Nanobody variants against the Bacillus transcriptional repressor TubR

Target sequence: MNRDHFYTLNIAEIAERIGNDDCAYQVLMAFINENGEAQMLNKTAVAEMIQLSKPTVFATVNSFYCAGYIDETRVGRSKIYTLSDLGVEIVECFKQKAMEMRNL

Starting nanobody (VHH) sequence: QLQLQESGPGLVKPSETLSLTCTVSGGSSSSSAYLWSWIRQPPGKGLEWIGHILNGWFAYYNPSLENRVTISVDTSKNQFSLKLSSVTAADTAVYYCARGTLRRIKPSDYDYRGQGTLVTVSS

Predicted complex (target, then binder):
């Protein structure tokens, strides 16, 4: 990787890194429901959807918030997350790759 | 080790719906960015990609079949399914379920494939 680009990863590079990590992929895709629509979840709801330890899932949710892949909103005393615009673009990269691979 | 097994009727009448299920064992049908795929081989012909599904929700189909095909996932049973409506004799083939990955360059590269099941469309 060129050192001049260490502050900017393009969306395809981010998607590749997430797609190769089972926890990262599952956490990001938890924010897409069964109809393919973005949904709002708290950390506990994400962990209940995934067969991984709560500490691992929570650490991943926090890193995604810090990286800007998900947005945080307060509802009462609870923090709720949803995909950011960048998070949506990352999911679109997964969908685009799957579409491009449909040709035998 | 991951294993894939096709199941379903081997004989389907013309105009009816072909329905097959792939049971996944030794892994999860919903984990990671895998492409859960159906392919077929008509007698004496090459392999034809039918379609695949990403994350249980994003299905992509061969354009020649897309108005007749549905692929879905049942995570509770660790299965994914193929439905092909309005079948004719041209749909007679050996059907395979398979797992692909997003990091493959060639869409036909599968790291796991079932043994195949013959489906005959006949009156």
């Amino acid at each position: 990787m060129n050192r001049d680009h260490f502050y900017t990863l393009n969306i395809a590079e981010i998607a590749e890194r997430i797609g190769n990590d089972d926890c990262a992929y599952q956490v990001l895709m938890a924010f897409i429901n069964e109809n393919g629509e973005a949904q709002m979840l708290n950390k506990t709801a994400v962990a209940e959807m995934i067969q991984l330890s709560k500490p691992t899932v929570f650490a991943t949710v926090n890193s995604f918030y810090c990286a800007g892949y998900i947005d945080e909103t307060r509802v009462g005393r609870s923090k709720i997350y949803t995909l950011s615009d960048l998070g949506v673009e990352i999911v679109e990269c997964f969908k685009q790759k799957a579409m491009e691979m449909r040709n035998l | 080790q991951l294993q894939l097994q096709e199941s379903g009727p081997g004989l389907v009448k013309p105009s009816e719906t072909l329905s097959l299920t792939c049971t996944v064992s030794g892994g999860s049908s919903s984990s990671s960015a895998y492409l859960w795929s159906w392919i077929r081989q008509p007698p004496g012909k090459g392999l034809e990609w039918i379609g695949h599904i990403l994350n249980g929700w994003f299905a992509y189909y061969n354009p020649s079949l897309e108005n007749r095909v549905t692929i879905s996932v049942d995570t509770s049973k660790n299965q994914f399914s193929l439905k092909l409506s309005s079948v004719t004799a041209a749909d007679t083939a050996v059907y395979y379920c398979a797992r692909g990955t997003l990091r493959r360059i060639k869409p036909s590269d599968y790291d796991y494939r079932g043994q195949g099941t013959l489906v005959t469309v006949s009156s």

The site on TubR combined two helical stretches, around Gly19 to Met29 and Phe94 to Met101, with the loop from Ile32 to Gly36 and the tail from Arg102 to Leu104. In the starting model, the nanobody's CDR1 touched both helical stretches, CDR2 reached both as well as the loop, and CDR3 met the C-terminal helix and tail. Framework residue Trp49 also lay against the tail.

All structures and binding effects described here were predicted by computation, and none was measured in a laboratory. Numbering runs sequentially along each chain and follows no antibody scheme. Each mutant was compared with its parent sequence, the best design up to that point. Residues belong to the nanobody unless assigned to TubR or the target.

Mutant 1. N55Q and Y60G were combined in CDR2. Asn55 had touched TubR Tyr25 and Met29, while Tyr60 had lain against target Lys95, Ala98 and Met99 and hydrogen-bonded to the backbone of that lysine. The predicted effect was negative, and the starting design remained the parent. The mutant could not be placed reliably on the target. Loss of the tyrosine ring and hydroxyl was a plausible cause, although the two replacements were not separated.

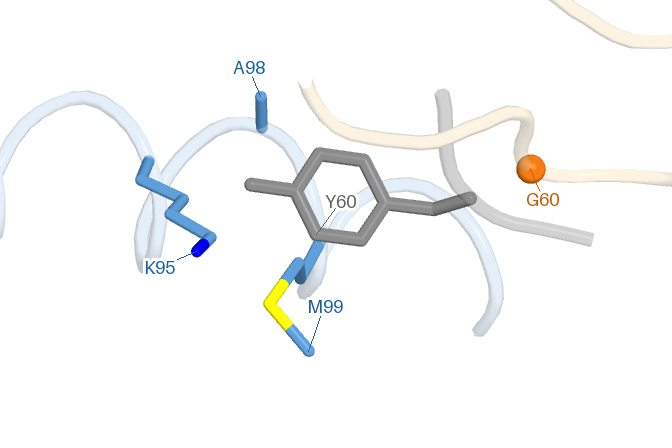
Y60G beside TubR Lys95, Ala98 and Met99, with old side chains gray, new ones orange and target residues blue in the close-ups. In every panel, a dashed line is a polar contact in that particular model; the text goes by what most predictions agree on, which may be fewer bonds.

Mutant 2. I105G and S108G removed two CDR3 side chains, neither of which had a consistent partner on TubR. The modelled interaction got stronger, and both replacements entered the parent sequence. Gly105 only grazed target Met101, as Gly108 did target Asn103, while framework Pro63 gained contact with TubR Leu104. Glycine permits unusual backbone angles, so the loop may have settled more easily against the target, but neither replacement could be credited alone.

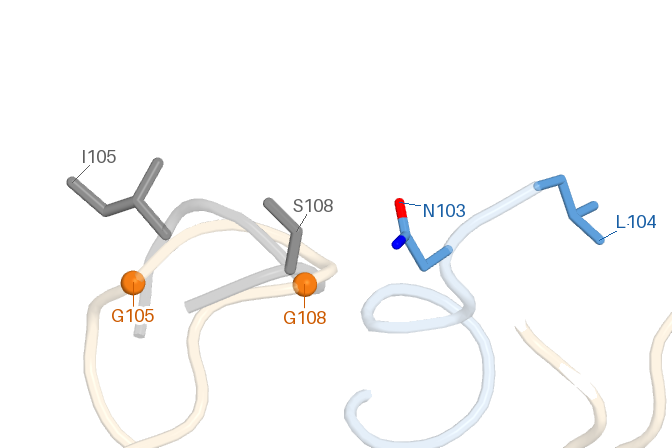
I105G and S108G with TubR Asn103 and Leu104.

Mutant 3. Y60R replaced the CDR2 tyrosine, which in this parent hydrogen-bonded to the backbone of TubR Lys95 and rested against target Lys95, Ala98, Met99 and Arg102. The replacement was predicted to be very harmful and was dropped. No dependable binding geometry emerged. Arginine probably could not reproduce the ring's fit against the helix, and it would bring positive charge near two basic target residues.

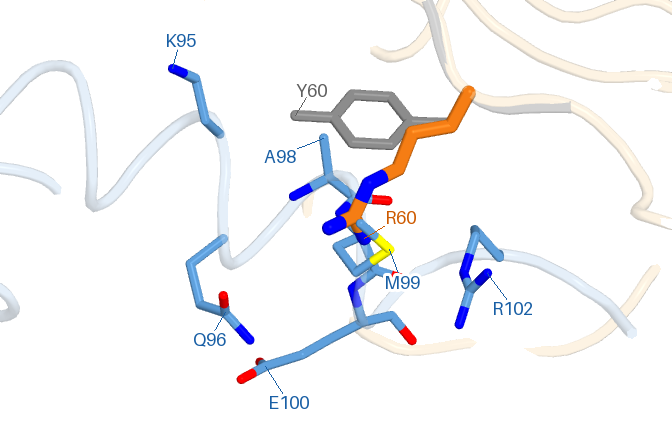
Y60R superimposed on the parent's pose, with TubR Lys95, Ala98, Met99 and Arg102 among the residues drawn.

Mutant 4. F58Q put a polar amide in place of a CDR2 ring that had leaned on TubR Lys95. The modelled interaction got much weaker, so the parent was kept. Gln58 found no lasting contact, and the nanobody shifted. Ser32 now met target Ile32 and Asn33, and the Ala33 backbone hydrogen-bonded to target Tyr25, but Trp49, His52 and Leu54 lost their respective contacts with TubR Asn103, Arg102 and Ala98. The ring apparently helped set the orientation of the whole binder.

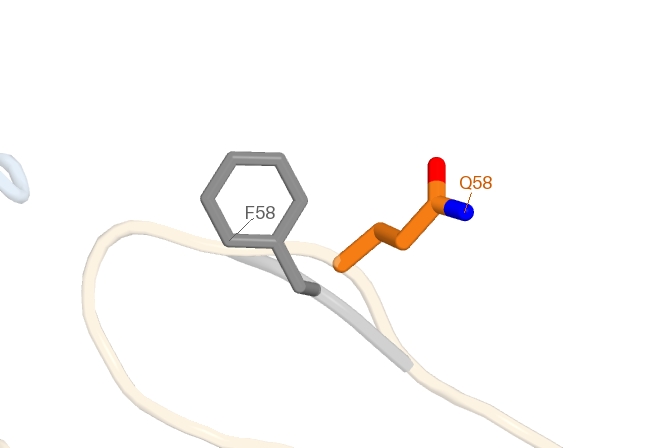
F58Q with the parent overlaid on the mutant's pose and no target residue near enough to draw.

Mutant 5. F58T exchanged the same phenylalanine, next to TubR Lys95, for a small, branched residue. The predicted effect was strongly negative, and Phe58 stayed. The model gave no trustworthy placement for this mutant. Like glutamine, threonine presumably lacked the broad nonpolar face needed to cover the hydrocarbon part of the lysine.

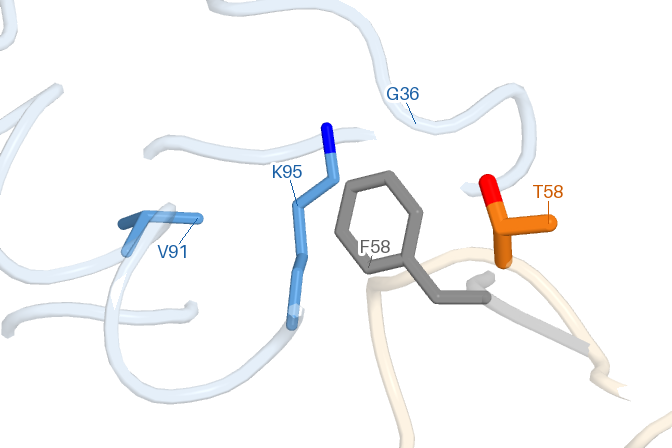
F58T superimposed on the parent's pose, with TubR Gly36, Val91 and Lys95.

Mutant 6. Y110R altered a CDR3 tyrosine that only brushed TubR Asn103. It was predicted to be harmless but offered no clear gain and was not retained. Arg110 had no stable target partner. Elsewhere, Arg103 and the backbone of Arg104 formed hydrogen bonds with target Asn20, while Tyr60, Pro63 and Leu102 lost contact with TubR Arg102, Leu104 and Ala98, respectively. These gains and losses may have offset each other.

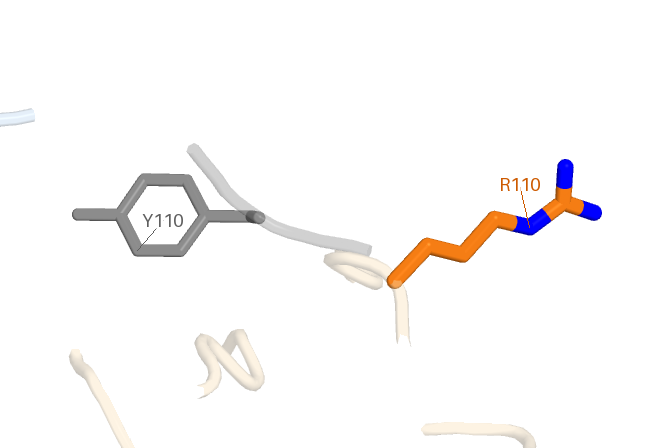
Y110R with the parent overlaid on the mutant's pose and no target residue within drawing range.

Mutant 7. S32G deleted the side chain of a CDR1 serine that hydrogen-bonded to TubR Asp22. The replacement was predicted to be helpful and was carried forward. Gly32 made only glancing contact with target Asp22, Tyr25 and Gln26, but neighboring Ala33 settled against TubR Gly19. An exposed hydrogen bond competes with water and is often worth little, so a closer approach to the helix may have outweighed its loss.

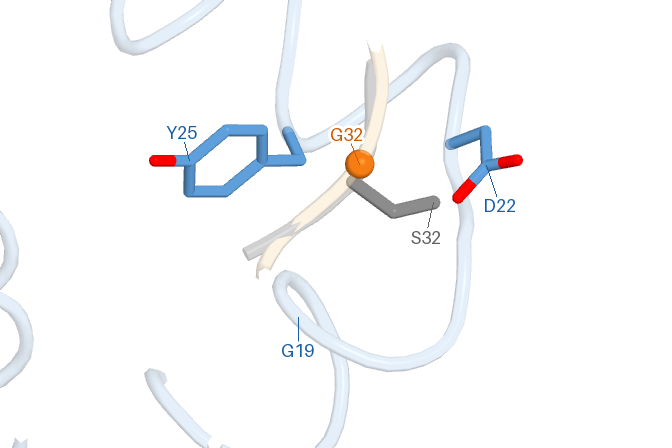
S32G with TubR Gly19, Asp22 and Tyr25.

Mutant 8. F58D introduced a negative charge in CDR2 where the phenylalanine now sat among TubR Ile32, Gly36 and Lys95. A large weakening of the modelled interaction followed, and the parent was unchanged. Asp58 held no contact, even with the lysine, and the binder moved. Trp57 reached target Met29 and Val91, and Ala33 traded its contact with target Gly19 for a backbone hydrogen bond to target Tyr25. His52 and Leu54 parted from TubR Arg102 and Phe94, respectively. Together with glutamine and threonine, aspartate suggested that this position needed nonpolar bulk.

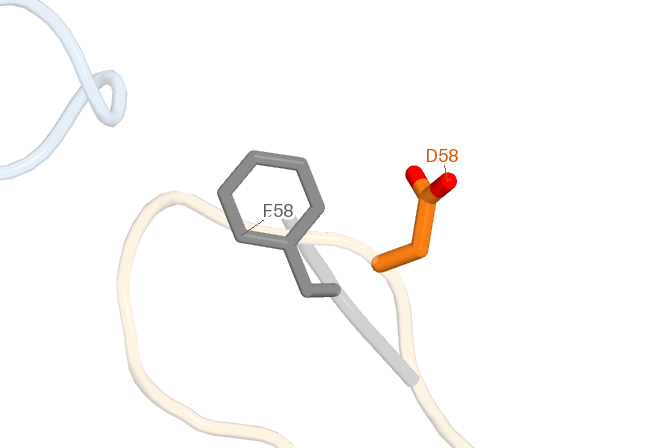
F58D with the parent overlaid on the mutant's pose and no target residue close enough to appear.

Mutant 9. R103L replaced a CDR3 arginine that lay against TubR Asn20 and hydrogen-bonded to it. The predicted effect was positive, making this mutant the parent sequence. Leu103 rested instead on target Glu16 and Gly19, and the Leu102 backbone lost a hydrogen bond to target Lys97. A glycine leaves the surface of a helix open, and a compact nonpolar side chain probably covered that patch better than the long, charged arginine.

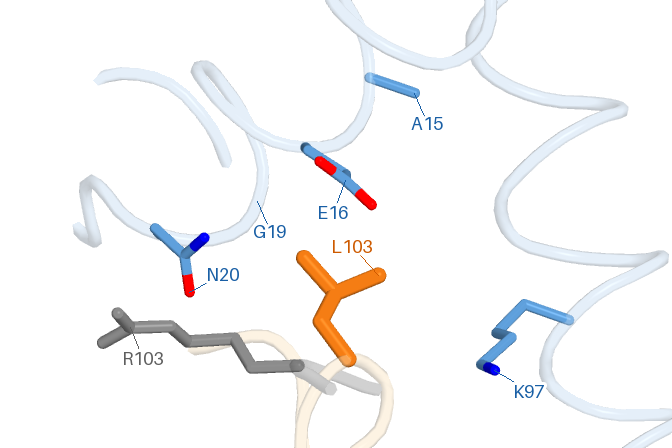
R103L with TubR Ala15, Glu16, Gly19, Asn20 and Lys97.

Mutant 10. S31E placed an acidic side chain on a CDR1 residue whose backbone hydrogen-bonded to TubR Gln26. The modelled interaction was essentially unchanged, and serine was kept. Glu31 made the same bond, which likely explained the tolerance, since the side chain took no part in it.

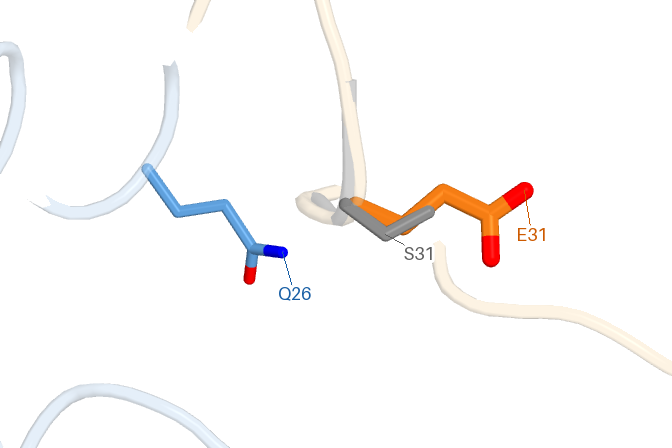
S31E with TubR Gln26.

Mutant 11. L35S shortened a CDR1 side chain that nestled against TubR Ala98 and Met101. Predicted to be severely harmful, the replacement was discarded. The mutant had no well-defined position on the target. Serine is small and polar, and it probably left a gap over this nonpolar part of the C-terminal helix.

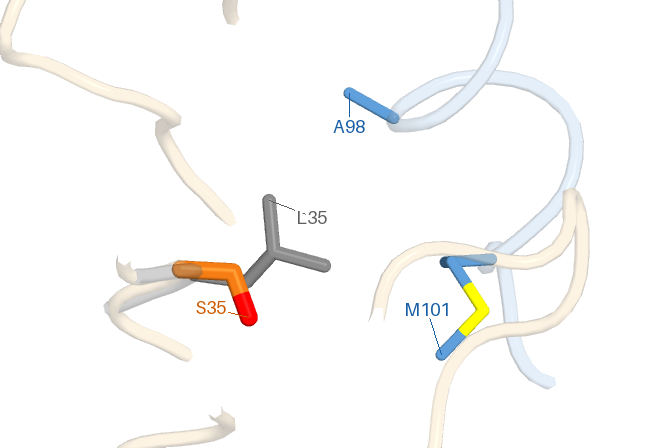
L35S superimposed on the parent's pose, with TubR Ala98 and Met101.

Mutant 12. S31G removed the side chain from the CDR1 serine bonded through its backbone to TubR Gln26. The predicted effect was neutral, leaving the parent in place. Gly31 preserved the hydrogen bond. With serine, glutamate and glycine behaving alike, the position appeared to contribute mainly through its main chain.

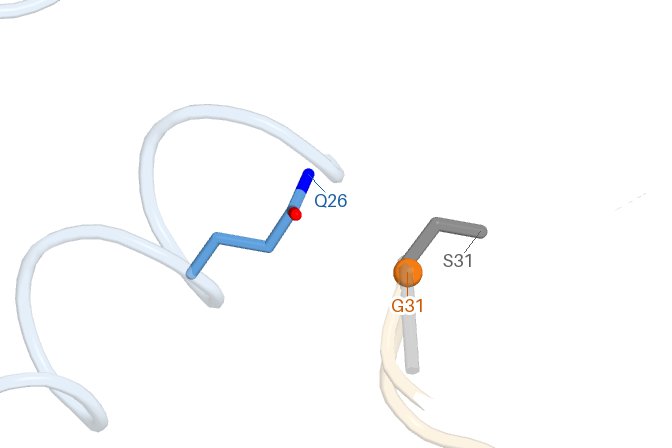
S31G with TubR Gln26.

Mutant 13. R104K swapped one basic residue for another in CDR3, where the arginine had skimmed TubR Asn20 and Met101. The replacement was predicted to make little difference and was not adopted. Lys104 touched the same residues just as lightly, so a conservative change at a marginal contact presumably had little to disturb.

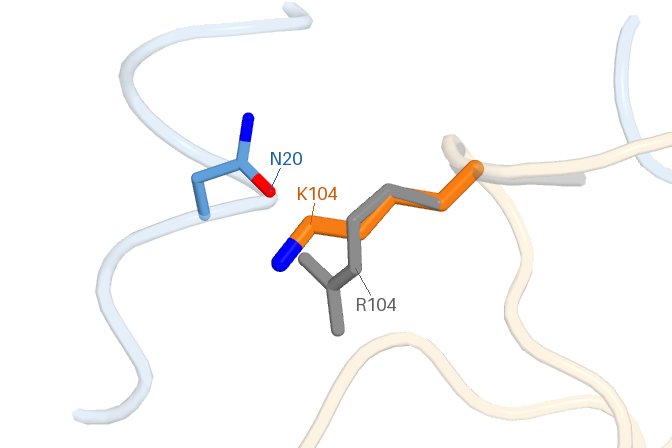
R104K with TubR Asn20.

Mutant 14. L54M changed a CDR2 leucine seated on TubR Phe94 and Ala98. The modelled interaction got neither clearly stronger nor weaker, and leucine remained. Met54 kept both partners and also reached target Lys95. Either nonpolar side chain seemed able to cover the patch, and the added contact brought no evident predicted benefit.

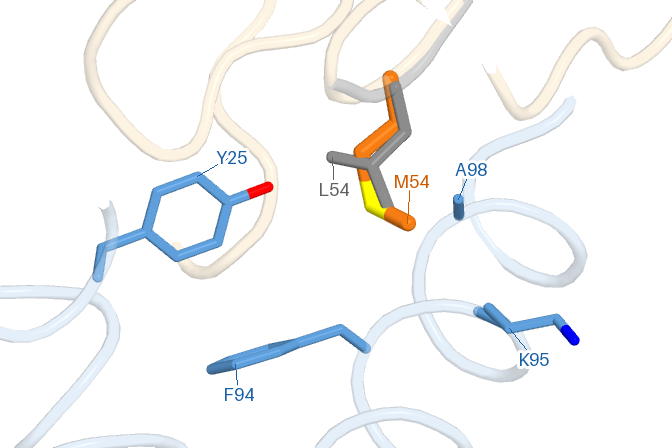
L54M with TubR Tyr25, Phe94, Lys95 and Ala98.

Mutant 15. N55W and L102F enlarged two residues together. Asn55 in CDR2 had touched TubR Met29, and Leu102 in CDR3 had fitted against target Phe94, Lys97 and Ala98. The predicted effect was strongly negative, and neither replacement was kept. Trp55 still met target Met29, while Phe102 contacted target Tyr25, Phe94 and Ala98. Leu103 picked up TubR Lys97, and Pro107 lost TubR Asn103. These modest changes did not explain so large an effect. Crowding was possible, but could not be assigned to either replacement.

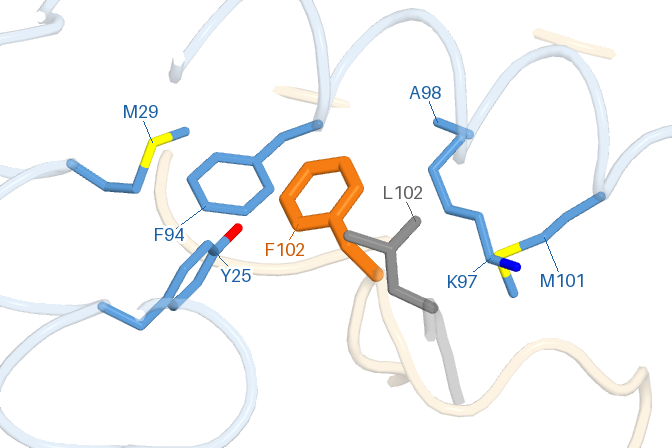
L102F with TubR Tyr25, Met29, Phe94, Lys97, Ala98 and Met101.

Mutant 16. W57I substituted a smaller, branched side chain for the CDR2 tryptophan lying along TubR Asn33 and Glu34. The modelled interaction got stronger, and the replacement was retained. Ile57 kept contact with target Glu34 and met target Ile32 in place of Asn33. Pairing two aliphatic side chains may have suited this loop better than laying a bulky indole across its polar residues.

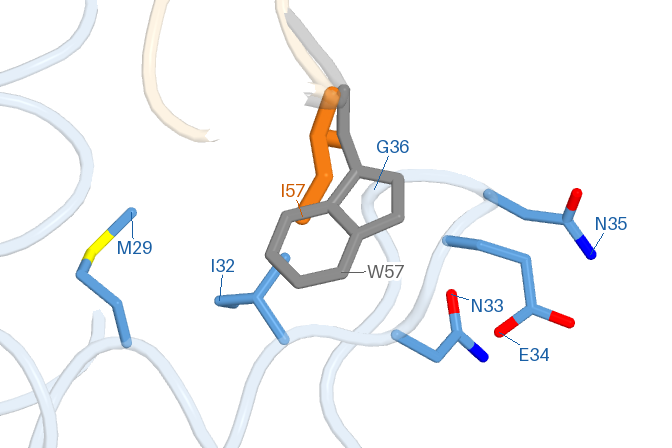
W57I with TubR Met29 and the target loop from Ile32 to Gly36.

The best design overall was mutant 16, which carried S32G, W57I, R103L, I105G and S108G. Its interface was modelled with confidence, and its predicted interaction was far more favorable than that of the starting design.

Final nanobody sequence: QLQLQESGPGLVKPSETLSLTCTVSGGSSSSGAYLWSWIRQPPGKGLEWIGHILNGIFAYYNPSLENRVTISVDTSKNQFSLKLSSVTAADTAVYYCARGTLLRGKPGDYDYRGQGTLVTVSS

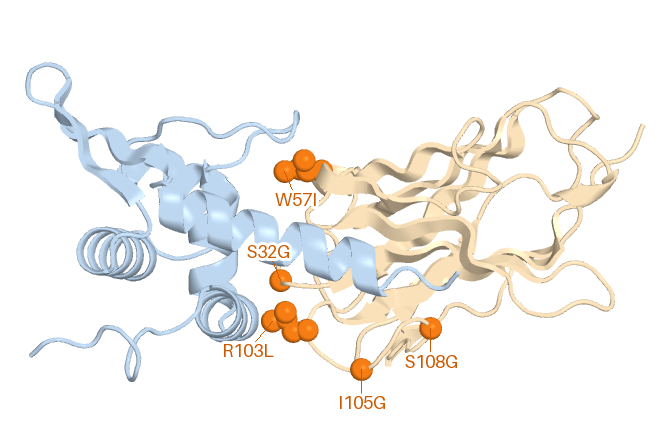
The whole final complex, with TubR pale blue, the nanobody pale orange and the side chains that differ from the start as orange spheres.

Taken together, the predictions favored a binder that covered TubR's C-terminal helix with nonpolar and aromatic side chains. The clearest requirements were Leu35 over target Ala98 and Met101, Phe58 between target Ile32, Gly36 and Lys95, and Tyr60, which combined a ring against the helix with a hydrogen bond to its backbone. Position 54 accepted leucine or methionine. Trp49, His52, Pro63 and Pro107 also lined the helix or tail but were never varied, and Leu102 was changed only alongside another residue.

Around that core, the predictions favored medium-sized aliphatic residues at positions 57 and 103, glycine at 32, and the glycine pair at 105 and 108. The replacements tried at 31, 104 and 110 mattered little. The changes to avoid, by the same predictions, were polar or charged residues at 58, serine at 35, arginine at 60, and the combinations N55Q with Y60G and N55W with L102F.